# Substitutions at the interface of an antibody Fv with an archaeal UspA domain

A phenylalanine on a helix of the target, an archaeal UspA domain-containing protein, marked the site studied here: both chains of the starting antibody Fv rested against it. All complexes were predicted, and each effect on binding was inferred from their computed interfaces rather than measured.

Target: MIKKKISKILVPLDGSQNSIRGLEMAITLARNCNAIITGIYSINTPPHSEFRGVGSVRESFNKQVKEFMEESKTLAAKNGIMFKEKITNGEIGYNR

Starting Fv: VH: EVQLVESGGGLVKPGGSLKLSCAASGFTFSSYWMSWVRQTPEKRLEWVATIKIMFDKTYYPDSVKGRFTISRDNAKNSLYLQMSSLRSEDTAMYYCARIEALGVLGYLIDYWGQGTSVTVSS VL: EIVLTQSPALMAASPGEKVTITCSVSLSDSLLDLFWYQQKSETSPKPWIYGTSNLVSGVPVRFSGSGSGTSYSLTISSMEAEDAATYYCQQSLGKRLTFGGGTKLEIK

In silico complex, binder last:
Amino acid sequence: MIKKKISKILVPLDGSQNSIRGLEMAITLARNCNAIITGIYSINTPPHSEFRGVGSVRESFNKQVKEFMEESKTLAAKNGIMFKEKITNGEIGYNR
Amino acid sequence: EVQLVESGGGLVKPGGSLKLSCAASGFTFSSYWMSWVRQTPEKRLEWVATIKIMFDKTYYPDSVKGRFTISRDNAKNSLYLQMSSLRSEDTAMYYCARIEALGVLGYLIDYWGQGTSVTVSS
Amino acid sequence: EIVLTQSPALMAASPGEKVTITCSVSLSDSLLDLFWYQQKSETSPKPWIYGTSNLVSGVPVRFSGSGSGTSYSLTISSMEAEDAATYYCQQSLGKRLTFGGGTKLEIK
């Protein structure tokens, strides 16, 4: 008999301090449900074709997104929670 | 009411050391990134250090890296800047700054202290 | 390293004049958000505009911010005496905060 009703919790992340507070709440819930967390970062900026100048700014942005997501994963791991990252391009701004 | 009150500035000779303090009140100190920003006699604003809340990670520009150390004591609502190997170009007004991280590109300084003056002169 | 160059360094405006202060960015990218601070004589800076175009609460609506790529601006639609101050732009890519050199705005 399977008793688990919640096995995955989706957490929107945007690099803000508020999104980390949301992750902390989700970690508490995940511990009680024995669930995993999927952290979703939605990129709301225009894609590559709108950028002018050197690609180093885009590279720095991508590095910072990855660093933030790695920090989020580490926070979950310290509490025994598996964390899967997902990075998406913004789709009309309704991405959840 | 958010308040940031710096102290510990003064006159120091080149090569000397000084420790700045910032007393924070009116907000949950442990929930905010904090920075030091200085203003030179020429009125330029220069970032000096940032300390995050997660894992107490610290960040410095090359100009002070290895000479300055930012730290925090959340139990005392206090931010510190330990400065060593001071140079004349470190002469400035040093501001305690609260950071609101609005995203990976958006670090707003939403509150500044009144500043503490550091003069490095022989 | 991203360098912010403000122009002009010093200007004066009469009451009612439109004022435009510019901040040029050494690396072009629409990813950057610019922040603006107002500093009056003998006081610490105050946040004024965030995210390129959003006014901090309490900032008069005569202020606006705009820009993209390499060119950003702070505009005052109609100068008032209380607007005399030094304005700084700022960016934070790579966790490095850099500031423009400032624009001192005086009332005529």

Numbering is sequential along each chain. Binder residues carry HC (heavy chain) or LC (light chain), and all others belong to the target.

Initially, HC V104, HC L105 and LC L31 surrounded that phenylalanine, F61, while LC loops covered V57. Binder lysines paired with E67 and E71, and the HC backbone hydrogen-bonded to Q17. A script chose the substitutions, and each step was built on and compared with the running best.

## The LC loops and the acidic patch

In step 1, HC K57H with LC S30Y left predicted binding essentially unchanged and was not retained. The histidine replaced a salt bridge to E71 with a hydrogen bond and packing, while the tyrosine found no stable partner where serine had grazed P46 and E50. HC Y59 lost its hydrogen bond to E67, but HC E100 gained a salt bridge to R21, so gains may have offset losses.

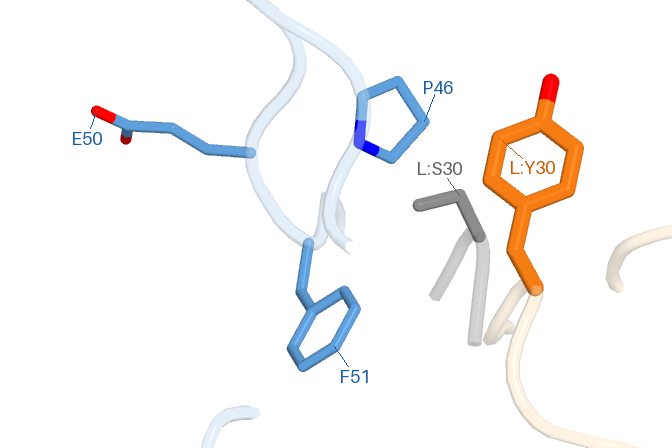
LC S30Y is shown near P46, E50 and F51, with the old side chain gray, the new one orange and target residues blue. Here and below, any dashes link polar atoms that lie close in one sampled model; only those that persist from model to model count as bonds in the text.

Step 2, LC S30V/L31M, also made little difference to predicted binding, and the starting design stood. LC L31 had lain against T45, V57, R58 and F61, whereas neither new residue held a lasting contact. Packing by LC D29 on V57 and LC L93 on S60 also disappeared. The contacts did not explain why these losses were tolerated.

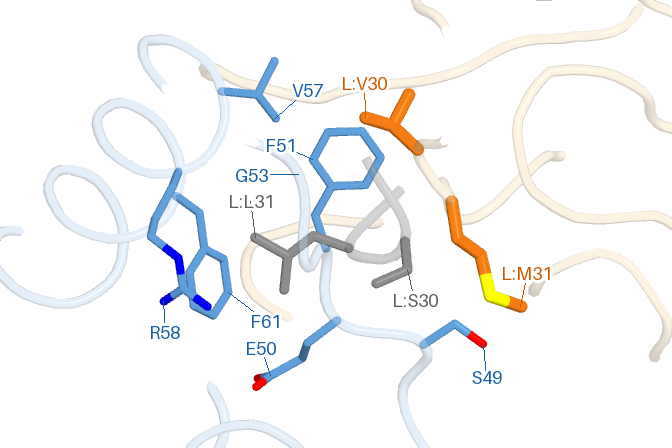
LC S30V/L31M is shown with target E50, F51, V57, R58 and F61.

HC E100N with LC K95N, in step 3, was predicted to strengthen binding and became the running best. LC K95 had formed a salt bridge to E67 and a backbone hydrogen bond to Q64; the shorter, neutral asparagine hydrogen-bonded to E67 and rested against Q64. HC position 100 still only brushed Q17, and the HC V104 backbone gained a hydrogen bond to Q64. A better fit around Q64 may have helped, although neither substitution was tested alone.

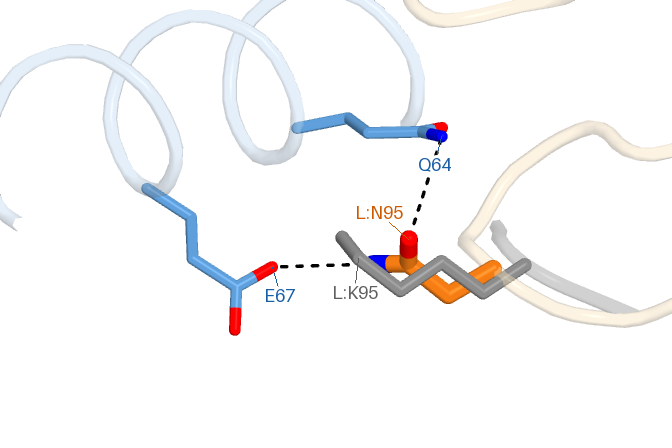
LC K95N is shown beside target Q64 and E67.

Step 4 introduced LC S92Y/G94H, which was predicted to impair binding severely and was discarded. Previously the serine had just reached Q64, and the glycine backbone had hydrogen-bonded to it. The variant could not be placed reliably on the target, so its contacts were unknown. Two bulky rings may have crowded or reshaped CDR-L3, particularly as glycine permits backbone conformations that other residues resist.

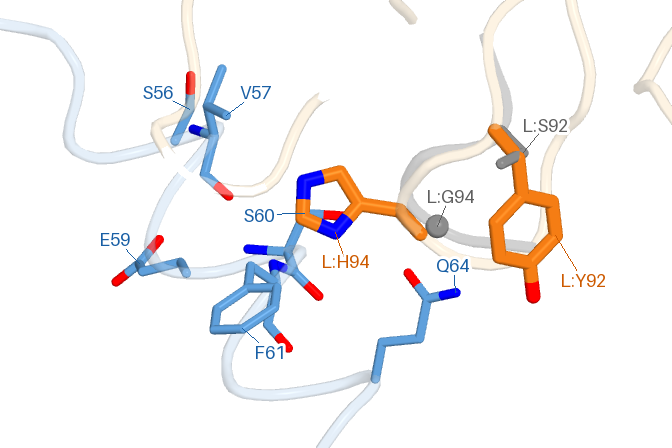
LC S92Y/G94H is laid onto the earlier design's pose, near target V57, S60, F61 and Q64.

In step 5, HC M54L/K57R was predicted to improve binding, and both substitutions were carried forward. Leucine kept the methionine's contact with E71 but gave up I20 and L75. Arginine preserved the salt bridges that lysine by then made to E67 and E71 and also packed against both, while HC K52 gained a salt bridge to E67. The broad guanidinium group plausibly suited glutamates one helical turn apart, though its contribution was not isolated.

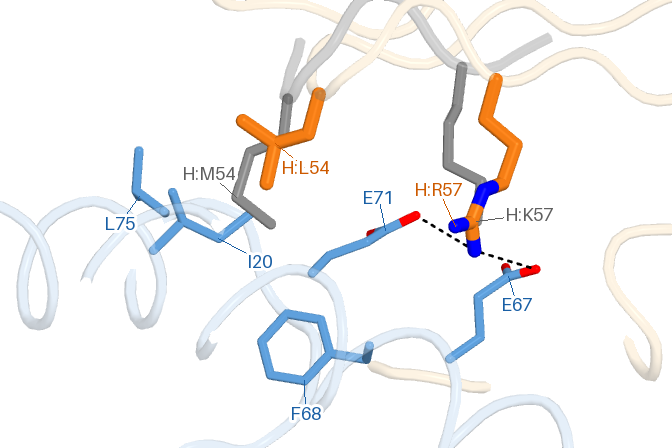
HC M54L/K57R is shown with target I20, E67, E71 and L75.

A large weakening of binding was predicted for step 6, LC D33H/N95T, which was rejected. LC D33 had made no persistent target contact, whereas LC N95 had engaged Q64 and E67. No dependable binding arrangement emerged for the variant. The branched threonine might have disturbed CDR-L3, or the aspartate might have supported the loops from within.

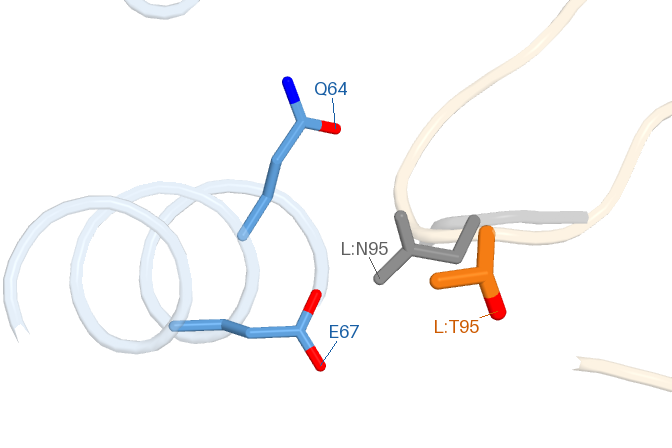
LC N95T is shown near target Q64 and E67.

## CDR-H2 and the flanks of the site

Step 7 combined HC R57Y with LC S28G/L93N; it was predicted to weaken binding and was not kept. Tyrosine lay against E71 and T74 and hydrogen-bonded to T74, but the arginine's salt bridges were gone. LC N93 only skimmed S60 and Q64, where leucine had covered V57, S60 and F61, and LC position 28 lost its faint contacts with F51 and V54. The Fv also shifted on the target. Lost charge pairing and lost nonpolar packing could both have contributed.

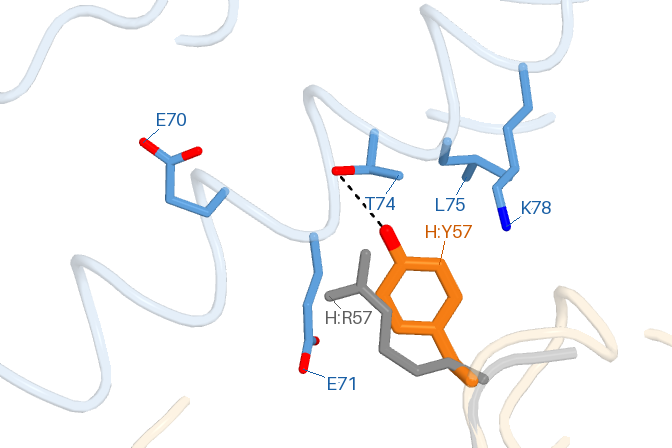
HC R57Y is shown near target E71 and T74, with the old binder laid onto the new pose.

HC Y32R/R57P with LC L93I, in step 8, was predicted to impair binding greatly and was dropped. HC R32 rested on Q17 as the tyrosine had, but proline scarcely reached E71 and formed no salt bridges. LC I93 retained V57 while losing S60 and F61. HC F55 and HC Y59 also lost packing against E71 and E67, respectively, suggesting that proline may have distorted the surrounding loop.

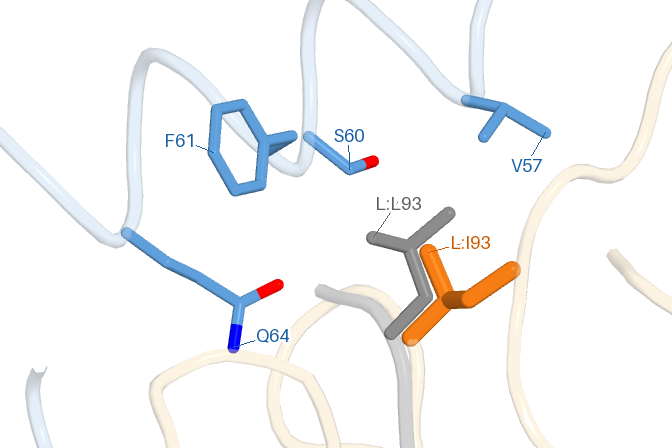
LC L93I is shown with target V57, S60, F61 and Q64.

For step 9, HC L54F with LC D29E, the prediction was weaker binding, and the running best stood. Phenylalanine added L75 to the existing E71 contact, but HC F55 no longer packed against E71, nor HC Y59 against E67. The longer LC glutamate kept V57 and lost V54. Adjacent aromatic rings may have competed for space, although the LC substitution could equally have been responsible.

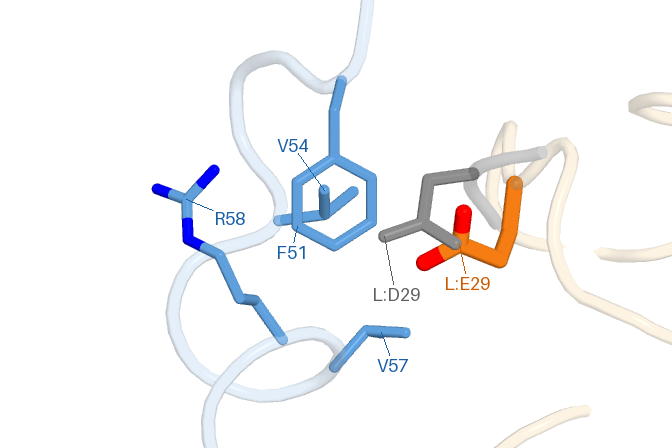
LC D29E is shown near target F51, V54, V57 and R58.

Step 10, HC S31G/F55V/G106N, was predicted to strengthen binding and became the running best. Glycine preserved the backbone hydrogen bond to Q17, and HC position 106 still lacked a stable target contact. Valine gave up the phenylalanine's packing against E71, T74 and K78, while HC L54 gained T74. HC K52 moved its salt bridge from E67 to E71, and HC R57 released E67. A smaller side chain may have let CDR-H2 resettle, but the contacts offered no clear explanation for the gain.

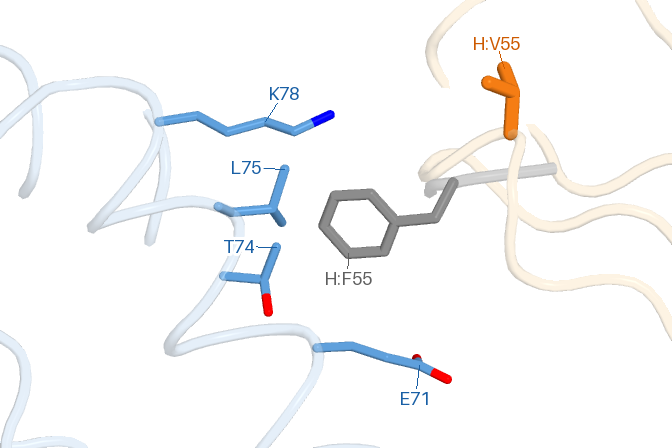
HC F55V is shown with target E71, T74, L75 and K78.

In step 11, HC W33L/K52N was predicted to impair binding and was set aside. Leucine lost the tryptophan's contact with Q17, and asparagine replaced the salt bridge to E71 with a hydrogen bond. Packing of HC A101 on Q17 and HC L54 on K78 also lapsed. New contacts, including a backbone hydrogen bond between HC V104 and D14, apparently did not make up for the lost bulk and charge.

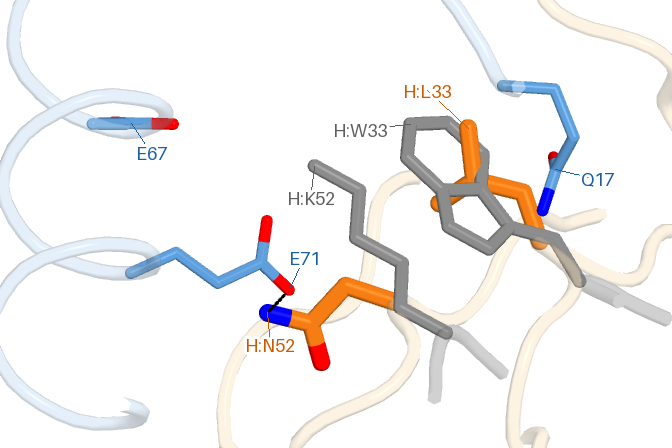
HC W33L/K52N is shown with target Q17, E67 and E71.

## CDR-H3 and its surroundings

Improved binding was predicted for step 12, HC L108Y with LC R96A, and both were retained. Neither position contacted the target consistently before or after. Elsewhere, HC W33 gained packing against I20 and HC A101 against S16, HC K52 switched from E71 back to E67, and HC Y59 lost a hydrogen bond to E71. The effect was presumably indirect, perhaps arising from how CDR-H3 and CDR-L3 supported each other.

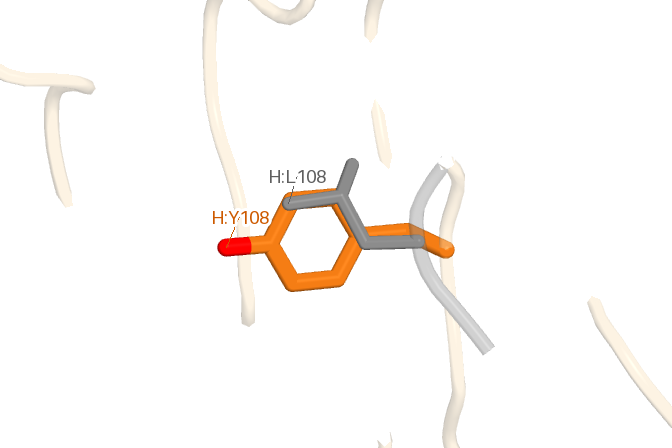
HC L108Y is shown, with no target residue close enough to be drawn.

Step 13 paired HC A101F with LC L31F, was predicted to weaken binding sharply, and was rejected. HC F101 kept the alanine's contact with S16 and its backbone hydrogen bond to Q17. LC F31, however, lost the leucine's packing against V57 and F61 and merely grazed P46. LC L32 also left V57, and HC W33 left I20. Because methionine at LC position 31 had lost contacts without a predicted penalty, added aromatic bulk at either site seemed a likelier cause than loss of the leucine's packing alone.

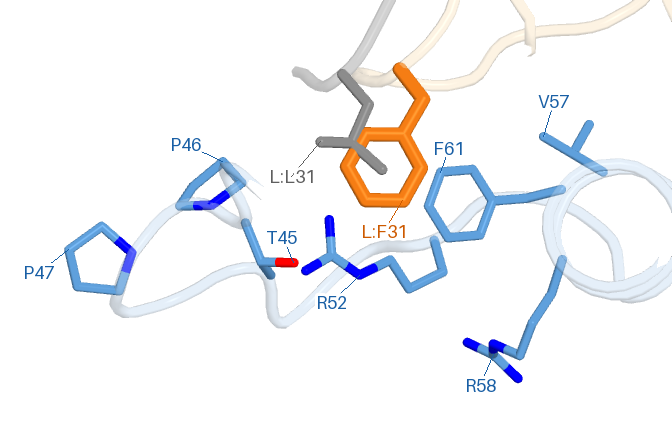
LC L31F is shown near target P46, V57, R58 and F61.

HC A101S/I109V, in step 14, had no appreciable effect on predicted binding and was not adopted. Serine maintained the contacts with S16 and Q17 and added a hydrogen bond to the G15 backbone. HC position 109 had no steady target partner in either form. The new bond may only have repaid the cost of removing water from the hydroxyl.

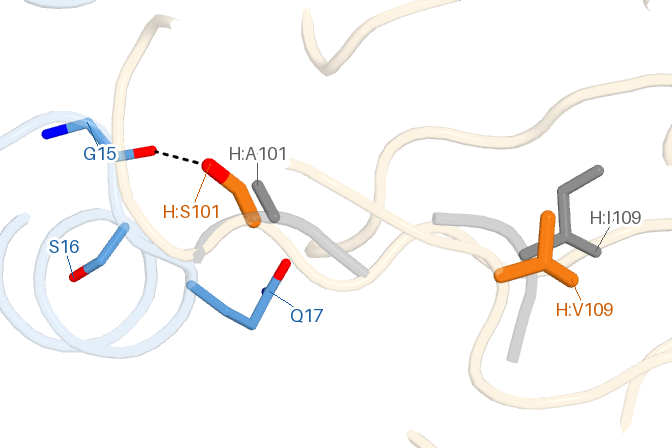
HC A101S/I109V is shown with target G15, S16 and Q17.

In step 15, HC F29I/A101S with LC L34M was predicted to weaken binding, leaving the running best in place. Serine again reached the G15 backbone, and the other substituted positions had no lasting target contact before or after. Nevertheless, packing was lost between HC W33 and I20, HC Y59 and E67, and HC V104 and F68, which suggested a rearrangement within the Fv.

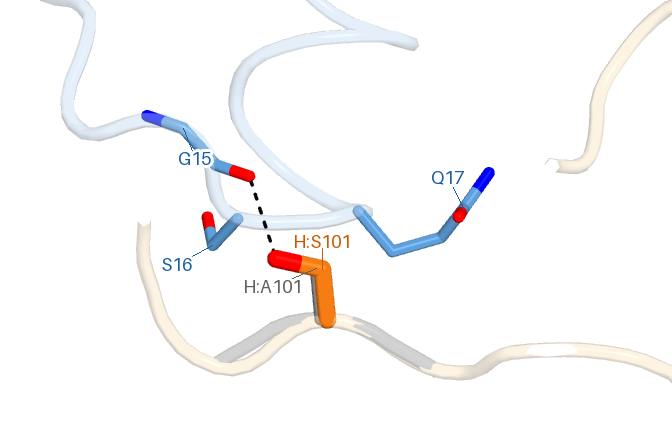
HC A101S is shown beside target G15, S16 and Q17.

Step 16, HC A101S with LC L34M, left predicted binding about level with the running best and was not retained. Serine added the same bond to G15, and LC position 34 still made no stable target contact. Comparison with step 15 implicated HC F29I in that step's loss, at least in this background. Phenylalanine there commonly anchors CDR-H1 in the domain core, a role that isoleucine may have filled poorly.

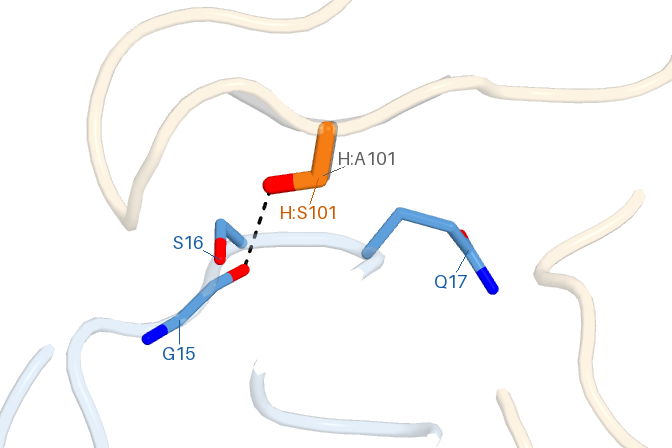
HC A101S is shown near target G15, S16 and Q17.

## The interface as a whole

The best design overall came from step 12 and carried HC S31G/M54L/F55V/K57R/E100N/G106N/L108Y and LC K95N/R96A. It was predicted to bind far better than the starting Fv, and its interface was modelled with confidence.

Final Fv: VH: EVQLVESGGGLVKPGGSLKLSCAASGFTFSGYWMSWVRQTPEKRLEWVATIKILVDRTYYPDSVKGRFTISRDNAKNSLYLQMSSLRSEDTAMYYCARINALGVLNYYIDYWGQGTSVTVSS VL: EIVLTQSPALMAASPGEKVTITCSVSLSDSLLDLFWYQQKSETSPKPWIYGTSNLVSGVPVRFSGSGSGTSYSLTISSMEAEDAATYYCQQSLGNALTFGGGTKLEIK

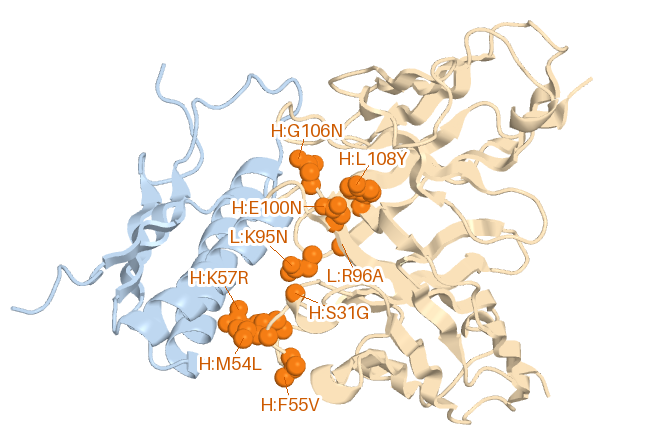
The final complex is shown with the target pale blue, the binder pale orange and side chains that differ from the start as orange spheres.

The predictions favored a design with aliphatic side chains over V57 and F61, supplied by HC V104, HC L105 and LC leucines 27, 31, 32 and 93. HC V104 also reached Y41, Q64, V65 and F68, although it was never varied. At E67 and E71, they favored positive charge from HC K52 and HC R57, flanked by HC L54 and HC Y59, though histidine had been tolerated in place of HC K57. Small or neutral polar residues, LC G94 and LC N95, hydrogen-bonded to S60 and Q64. Q17 was held by the backbones of HC G31 and HC A101, while the rings of HC Y32 and HC W33 covered Q17 and I20.

The predictions disfavored combinations that put rings at LC positions 31, 92 and 94 or HC position 54, replaced LC L93 or HC R57, or removed HC F29. The pairs LC D33H/N95T and HC W33L/K52N were also unfavorable. Because substitutions came in groups, most of these assignments remained tentative. An added hydrogen bond to G15 brought no predicted benefit, whereas substitutions without direct target contact could shift predicted binding in either direction, so the predictions favored attention to the residues supporting the loops as well as those facing the target.